# Minibinder edits against a Cerasicoccus DUF5069 protein

The target is a DUF5069 domain-containing protein from Cerasicoccus.

Target sequence: MKFVPLIPSTACGPLGVKHLPRLWLKVSLHTQDKLRKDYNGIGSGFDRMTLEALDIEQEAFENYITQERPTYIELEAWVNTHYGNKLDPRKIAALNRMIETYQHSAETRAQILDEAGIADDQSLMTASMLNNIDDWSNFHKAFLE

Starting binder sequence: MSEEEYLRKLAIWRDEAREVLIQIVQMRAARAKYAEKPNDAKSREAVATLDEMIKFAEKLYKDINDAYNKLAS

Predicted complex (target, then binder):
Amino acid sequence: MKFVPLIPSTACGPLGVKHLPRLWLKVSLHTQDKLRKDYNGIGSGFDRMTLEALDIEQEAFENYITQERPTYIELEAWVNTHYGNKLDPRKIAALNRMIETYQHSAETRAQILDEAGIADDQSLMTASMLNNIDDWSNFHKAFLE
Amino acid sequence: MSEEEYLRKLAIWRDEAREVLIQIVQMRAARAKYAEKPNDAKSREAVATLDEMIKFAEKLYKDINDAYNKLAS
């Protein structure tokens, strides 16, 4: 049984890092072969930007989650323990602004909205909002088409 | 970060996890009537997948709530 990632990119835990909960979920599902094939465990977009903002190497992040299967709270504790002295508030603030404001191309927006059956009245512009819509469209295609 | 600030942020994260759970429950409710049809195996599979997603979202919420209650005494 394969799952869509449920957590929106705009969600954050107590560490205040947007997207980190969604990244944790995607990697956790991927390491157990439970992530839908439409999704990468760690992709080249927000996933990589989040790790770069925290100065965390992809392999270290994947290995920790694979080996320990942490809850999200345990993941944040691990980040604080191993990376806390290297966390840069300016990079985190920049990441959070990017997560909130990044816009897909007009072509990608049109594709996502068309597949969801939603008219493009330009009220849904950010990548975070569009990706959340796309998650449910991908669920629908897997089971109802 | 102070303990009081951490508890506030943990409560916000708990609320976000609750919203995820609510969305999945609402999606399941929307599919349940189609899953009652005898020849709609895809709707039954979708409901089964949503039931597993609900279990995950409930555990996510519980883990956050347990962490909150432990610190709040």
């Amino acid at each position: 049984m394969k799952f869509v990632p449920l957590i929106p990119s705009t969600a954050c835990g107590p560490l205040g890092v947007k997207h980190l909960p969604r990244l944790w979920l995607k990697v956790s599902l991927h390491t157990q072969d439970k992530l839908r094939k439409d999704y990468n465990g760690i992709g080249s977009g927000f996933d990589r930007m989040t790790l770069e903002a925290l100065d965390i190497e992809q392999e270290a992040f994947e290995n920790y989650i694979t080996q320990e299967r942490p809850t999200y709270i345990e993941l944040e504790a691990w980040v604080n323990t191993h990376y806390g002295n290297k966390l840069d508030p300016r990079k985190i603030a920049a990441l959070n602004r990017m997560i909130e404001t990044y816009q897909h191309s007009a072509e990608t927006r049109a594709q996502i909205l068309d597949e969801a059956g939603i008219a493009d009245d330009q009220s849904l512009m950010t990548a975070s909002m569009l990706n959340n819509i796309d998650d449910w469209s991908n669920f629908h295609k897997a089971f109802l088409e | 970060m102070s303990e009081e600030e951490y508890l506030r942020k943990l409560a916000i994260w708990r609320d976000e996890a609750r919203e995820v759970l609510i969305q999945i429950v609402q999606m399941r409710a929307a599919r349940a009537k189609y899953a009652e049809k005898p020849n709609d195996a895809k709707s039954r599979e979708a409901v089964a997948t949503l039931d597993e997603m609900i279990k995950f979202a409930e555990k996510l919420y519980k883990d956050i709530n347990d962490a909150y209650n432990k610190l709040a005494s």

All structures and binding outcomes below are computational estimates, and none has been measured.

## Round 1: Ile12 to Asn, Glu16 to Lys and Phe56 to Pro

In silico, these edits sharply lower affinity relative to the starting design, which remains the working design. The variant cannot be placed reliably on the target. Originally, binder Ile12 makes no stable contact, Glu16 touches target Ala11 and hydrogen-bonds to the Cys12 backbone, and Phe56 meets target Trp24 and Leu25. Proline could disrupt the binder's second helix, but no edit is isolated.

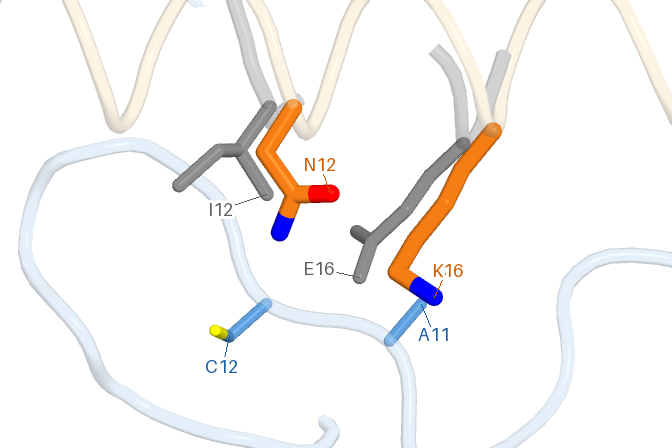
Glu16 to Lys and Ile12 to Asn near target Ala11 and Cys12, with old side chains gray, new ones orange and target residues blue. Only one of the repeated predictions is pictured each time, with dashes for its possible hydrogen bonds; the discussion ignores those that don't recur across predictions.

## Round 2: Trp13 to Asp, Arg31 to Tyr and Glu45 to Leu

With these edits, the binder is expected to bind far worse, and they are dropped. No dependable complex emerges. In the working design, Trp13 covers target Gly13, Pro14, Pro21 and Tyr72, while binder Arg31 and Glu45 meet target Leu144 and Phe143, respectively. A small, charged aspartate seems ill suited to the largely nonpolar patch under Trp13, although the other edits may contribute.

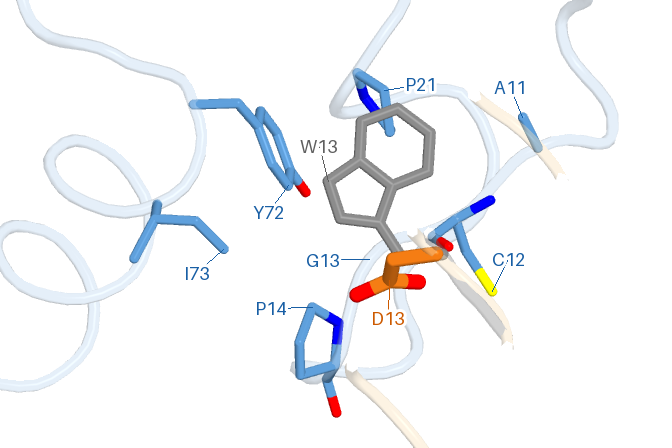
Trp13 to Asp, overlaid on the earlier pose, near target Gly13, Pro14, Pro21 and Tyr72.

## Round 3: Phe56 to Met

For this edit, the prediction is enhanced binding, and the variant becomes the working design. In the second helix, Met56 gives up the phenylalanine's contacts with target Trp24 and Leu25 and rests against target Phe3. Elsewhere, binder Trp13 gains target Cys12, and binder Asp63 reaches target Thr71. A flexible, nonpolar side chain may let the helices settle more comfortably than a rigid ring does.

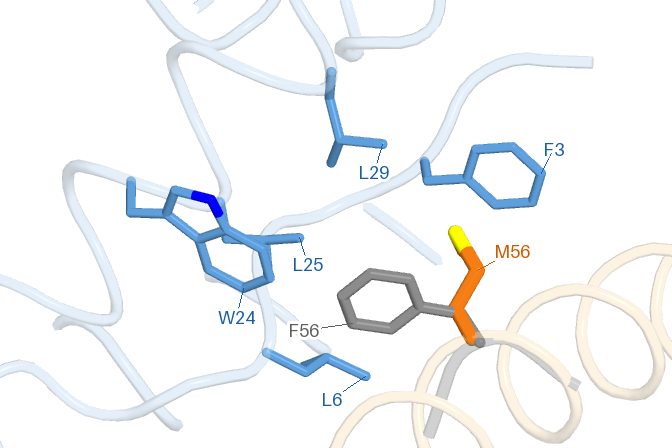
Phe56 to Met among target Phe3, Trp24 and Leu25.

## Round 4: Trp13 to Leu

The computed affinity of this variant falls far below that of the working design, so Trp13 stays. From the first helix, the tryptophan spans target Ile7, Cys12, Gly13, Pro14, Pro21 and Tyr72, whereas leucine retains only Pro21 and Tyr72. Hydrogen bonds from binder Glu16 to the target Cys12 backbone and from binder Arg31 to target His140 also disappear. Leucine is probably too small to cover this patch unaided.

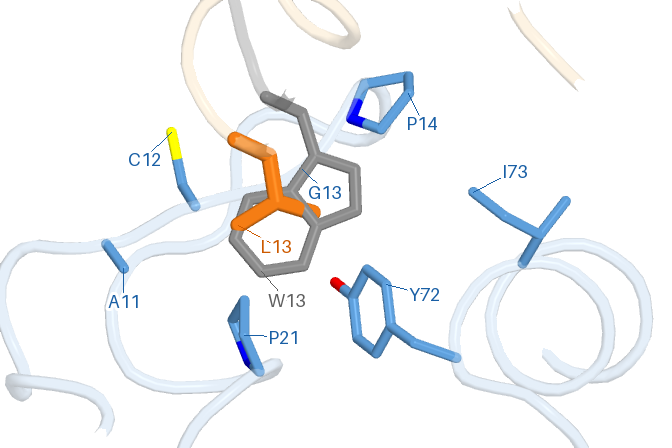
Trp13 to Leu beside target Cys12, Gly13, Pro14, Pro21 and Tyr72.

## Round 5: Ile12 to Leu, Ile24 to Val and Ala46 to Met

If these edits are made, the binder is predicted to bind better, and all are carried forward. Binder position 12 still lacks a stable contact, and Val24 only grazes target Leu6, which isoleucine lay against, and Trp136. Met46 keeps the alanine's partners, target Phe139 and Phe143, and may fill the space beside their rings more fully. Binder Met53 gains target Trp136, while Glu16 loses its hydrogen bond to the target backbone. The benefit belongs to the set as a whole.

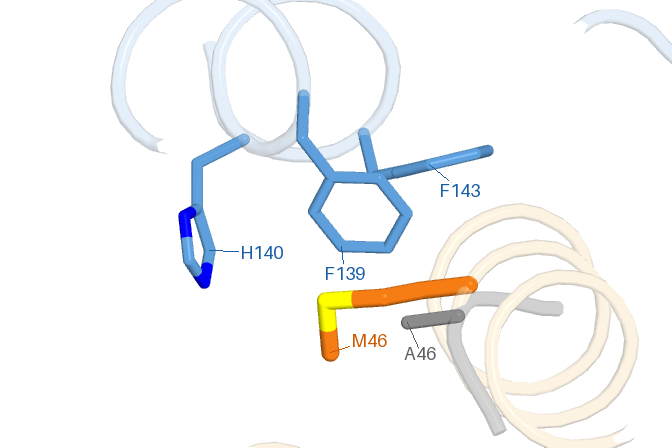
Ala46 to Met beside target Phe139, His140 and Phe143.

## Round 6: Lys9 to Leu, Met53 to Ser and Leu60 to Ile

The predicted effect is a large reduction in binding, and the edits are discarded. The variant's position on the target is uncertain. Beforehand, binder Lys9 meets target Pro14, Leu60 meets target Ile7 and Trp24, and Met53 sits among target Phe3, Leu6, Trp136 and Phe139. A small, polar serine would plausibly leave that hydrophobic cluster unfilled, but its share of the loss is unknown.

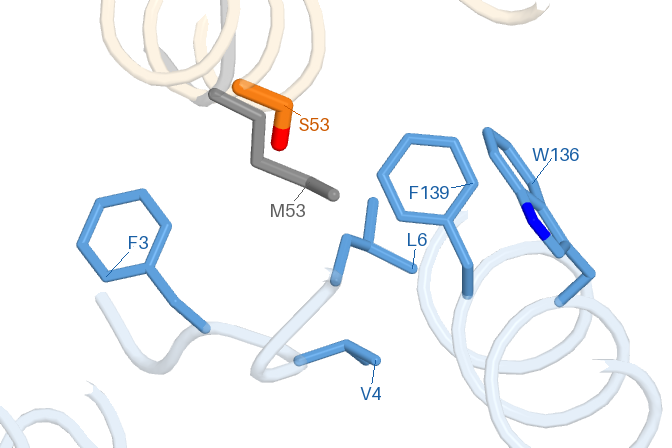
Met53 to Ser among target Phe3, Leu6, Trp136 and Phe139.

## Round 7: Glu16 to Asp

In silico, the Asp16 variant is on par with the working design, which keeps Glu16. Both side chains touch target Ala11 from the first helix. The glutamate's backbone hydrogen bond is already absent, so shortening the side chain appears to cost little.

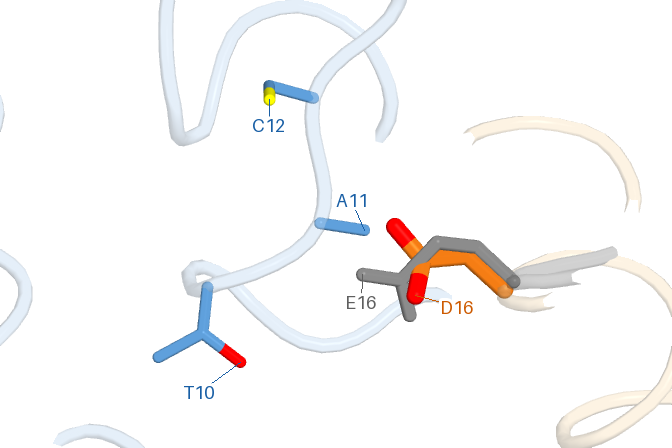
Glu16 to Asp near target Thr10, Ala11 and Cys12.

## Round 8: Thr49 to Tyr

With tyrosine here, the binder is expected to bind much worse, and Thr49 is retained. Tyr49 keeps the threonine's contacts with target Met1, Phe3, Phe139 and Phe143 and adds a hydrogen bond to the target Val4 backbone. However, the first helix loses its hydrogen bonds from Gln23 to target Trp136 and from Arg31 to target His140. The bulky ring on the second helix may displace the binder enough to outweigh its local gain.

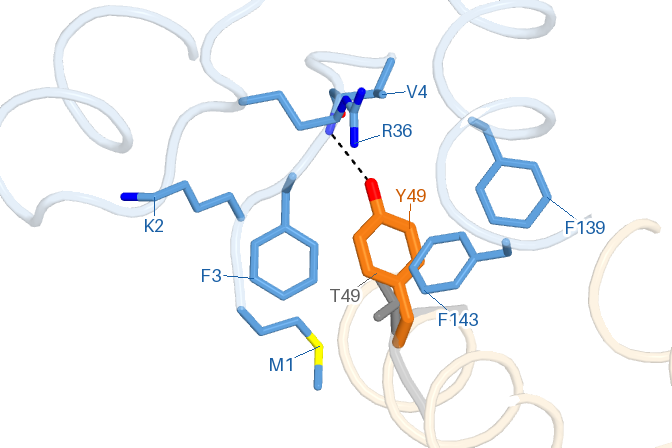
Thr49 to Tyr among target Met1, Phe3, Val4, Phe139 and Phe143.

## Round 9: Trp13 to Leu

Applied to the current working design, this edit is predicted to reduce binding severely and is not adopted. Leu13 reaches target Gly13, Pro21 and Tyr72 but loses Cys12 and Pro14, and binder Met53 parts from target Trp136. As in round 4, scattered new contacts elsewhere do not appear to replace the broad aromatic surface.

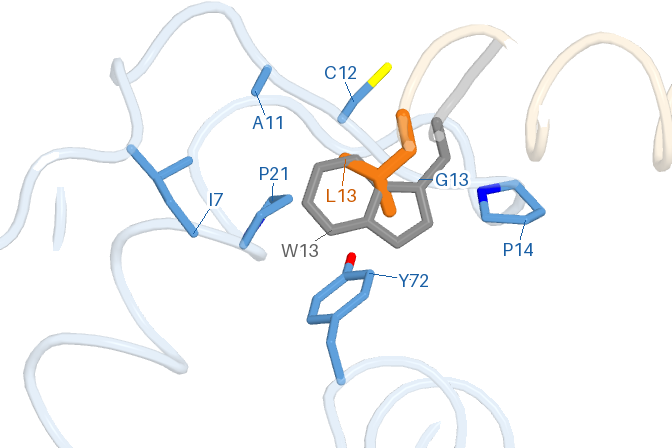
Trp13 to Leu near target Cys12, Gly13, Pro14, Pro21 and Tyr72.

## Round 10: Lys9 to Ile

Modelled affinity declines steeply for the Ile9 variant, and the working design is unchanged. No trustworthy binding arrangement is found. Lys9, early in the first helix, lies against target Pro14. Its flexible stem may cover the proline while its charged tip stays in water, a combination that neither isoleucine nor the leucine of round 6 offers.

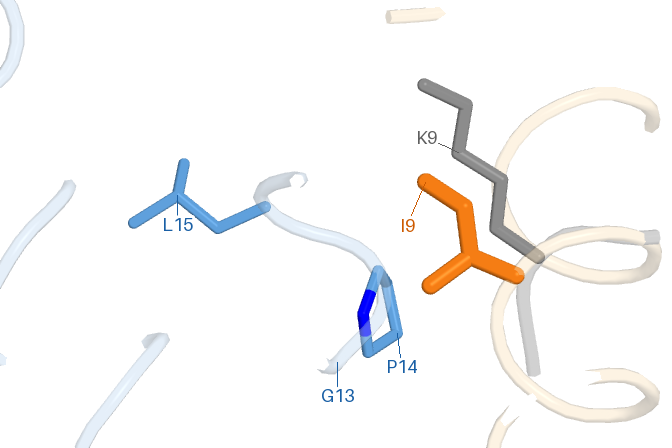
Lys9 to Ile, overlaid on the earlier pose, near target Gly13, Pro14 and Leu15.

## Round 11: Leu60 to Asn

If this edit is made, the binder is predicted to bind far worse, so Leu60 remains. The variant has no well-defined place on the target. Leucine extends from the second helix to target Ile7 and Trp24. Asparagine is similar in size, which suggests that the difficulty is its polar amide facing these nonpolar side chains.

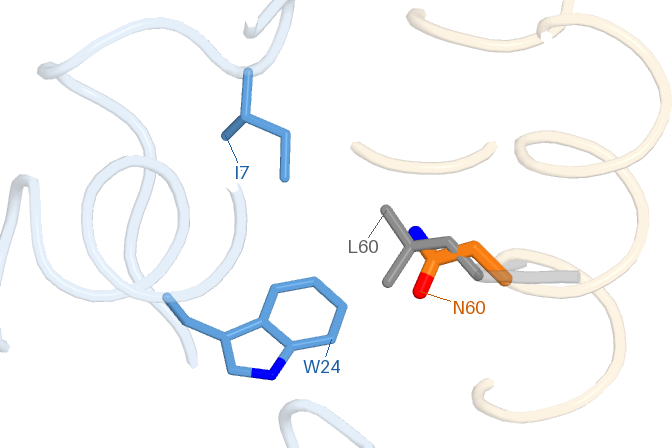
Leu60 to Asn, overlaid on the earlier pose, beside target Ile7 and Trp24.

## Round 12: Tyr6 to Gly

The prediction for Gly6 is greatly reduced binding, and the edit is set aside. The complex cannot be modelled with confidence. Binder Tyr6 normally joins Lys9, Leu10 and Trp13 around target Pro14. Glycine removes the ring and also favors helices poorly, so lost contact and a less stable first helix are both possible causes.

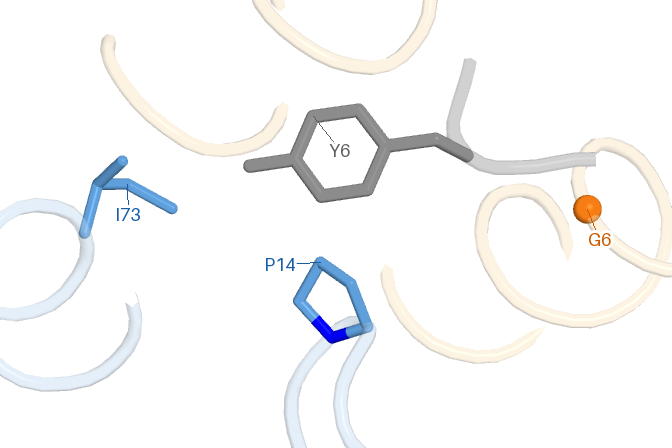
Tyr6 to Gly near target Pro14 and Ile73.

## Round 13: Met27 to Leu, Lys42 to Asp and Met56 to Gln

In silico, this variant's affinity drops far below that of the working design, and no edit is kept. Its placement is unreliable. Before the edits, binder Met27 contacts target Trp136 and His140, and Met56 contacts target Phe3. Binder Lys42 touches target Phe143 and hydrogen-bonds to the Ala142 backbone. Aspartate cannot donate such a bond, and glutamine makes a nonpolar contact more polar, but the effects cannot be separated.

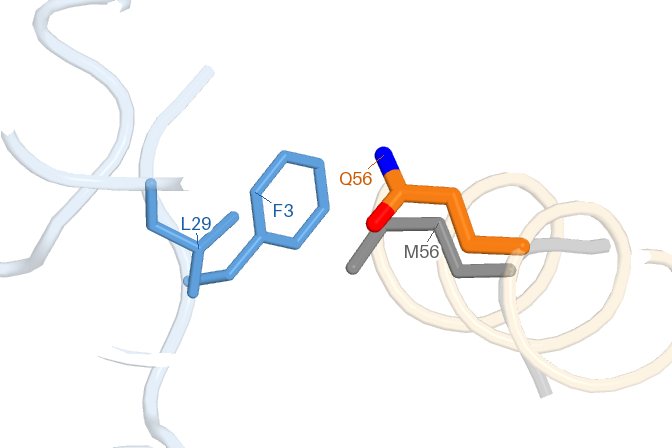
Met56 to Gln, overlaid on the earlier pose, near target Phe3 and Leu29.

## Round 14: Leu60 to Val

With valine here, the binder is expected to bind about equally well, and the working design keeps leucine. Val60 loses target Ile7 but holds Trp24, while binder Val20 gains target Leu6. Together with round 11, this suggests that nonpolar character matters more than reach. It also makes the isoleucine a less likely cause of the loss in round 6.

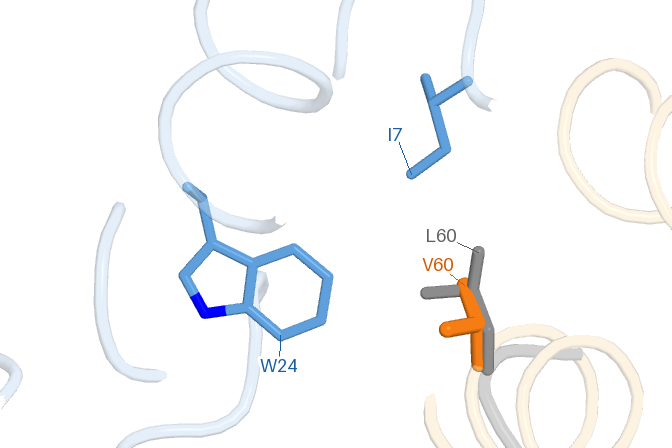
Leu60 to Val beside target Ile7 and Trp24.

## Round 15: Leu50 to Asp

The computed effect is a large loss of binding, and Leu50 stays. In the second helix, leucine nestles against target Trp136 and Phe139, whereas aspartate only brushes Phe139. Binder Gln23 and Arg31 also lose their hydrogen bonds to target Trp136 and His140. A carboxylate beside these aromatic rings is probably costly to strip of water, and may unsettle the neighboring helix.

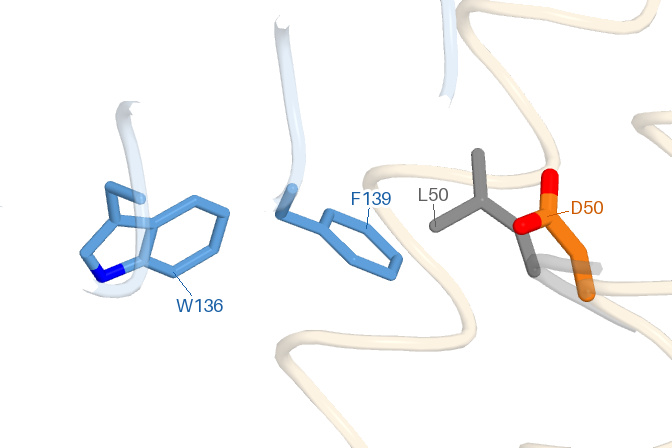
Leu50 to Asp beside target Trp136 and Phe139.

## Round 16: Glu16 to Val

The Val16 variant roughly matches the working design in predicted affinity and is not carried forward. Valine touches target Ala11, as glutamate and aspartate do. This contact therefore seems not to require a negative charge.

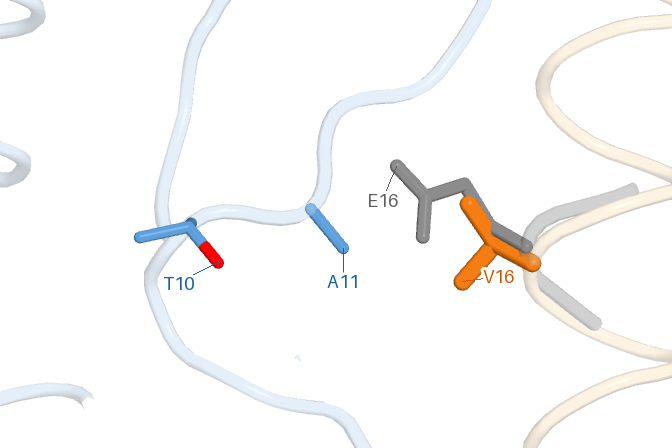
Glu16 to Val near target Thr10 and Ala11.

## Round 17: Trp13 to Leu, Glu16 to Phe and Thr49 to Val

If these edits are made together, the binder is predicted to bind about as well as the working design, which is retained. The binder shifts on the target, and Leu13 keeps only target Pro14. Phe16 extends beyond target Ala11 to Cys12, Gly13, Pro21 and Tyr72, taking over much of the tryptophan's former patch. Val49 keeps target Met1, Phe3 and Phe139 but loses Phe143. Because Leu13 alone is strongly disfavored, the new ring plausibly compensates for it, although no variant isolates that role.

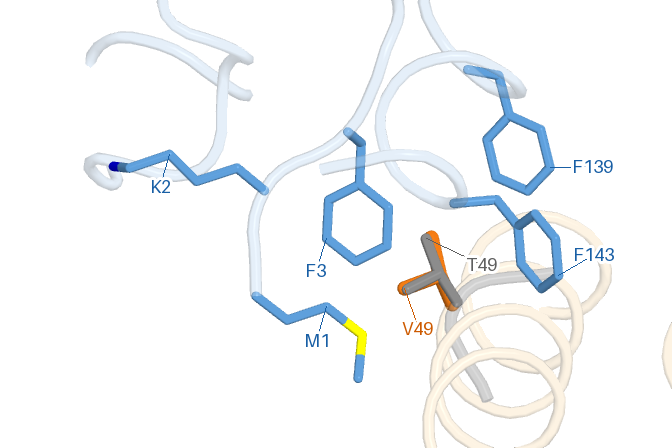
Thr49 to Val among target Met1, Phe3, Phe139 and Phe143.

## The best design and what the predictions favor

The best design is that of round 5, carrying Ile12 to Leu, Ile24 to Val, Ala46 to Met and Phe56 to Met. It is predicted to bind far better than the starting design, with a confidently modelled interface.

Final binder sequence: MSEEEYLRKLALWRDEAREVLIQVVQMRAARAKYAEKPNDAKSREMVATLDEMIKMAEKLYKDINDAYNKLAS

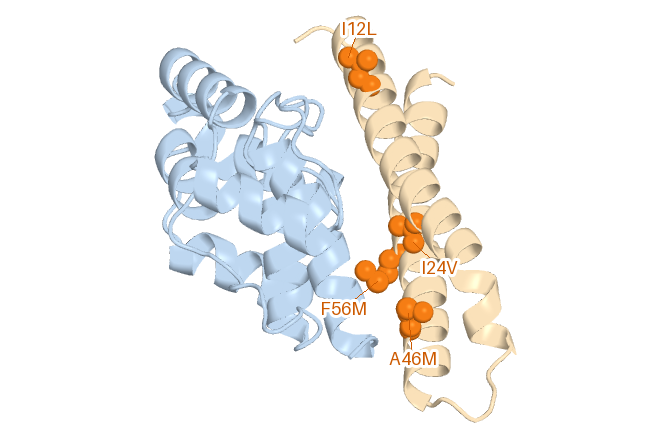
The final complex, with the target pale blue, the binder pale orange and side chains that differ from the start shown as orange spheres.

The predictions favor a large aromatic side chain over target Cys12, Gly13, Pro21 and Tyr72. Binder Trp13 supplies it, and phenylalanine at position 16 may substitute in a shifted pose. With Trp13 present, position 16 accepts glutamate, aspartate or valine. Around target Pro14, binder Tyr6 and Lys9 are preferred to the glycine and isoleucine tried in their places.

Along the second helix, the predictions favor nonpolar side chains of moderate size. Binder Met46, Leu50 and Met53 cover the aromatic surface formed by target Phe3, Trp136, Phe139 and Phe143, with direct support for Leu50 and evidence only from combined edits for these methionines. Binder position 49 suits a compact residue such as threonine, position 56 prefers methionine to phenylalanine, and position 60 takes leucine or valine against target Trp24. Hydrogen bonds from binder Gln23 and Arg31 to target Trp136 and His140 appear worth preserving.

The predictions disfavor shrinking binder Trp13 without replacing its coverage, placing aspartate at position 50 or asparagine at position 60, and introducing a bulky ring at position 49, even one that adds a hydrogen bond.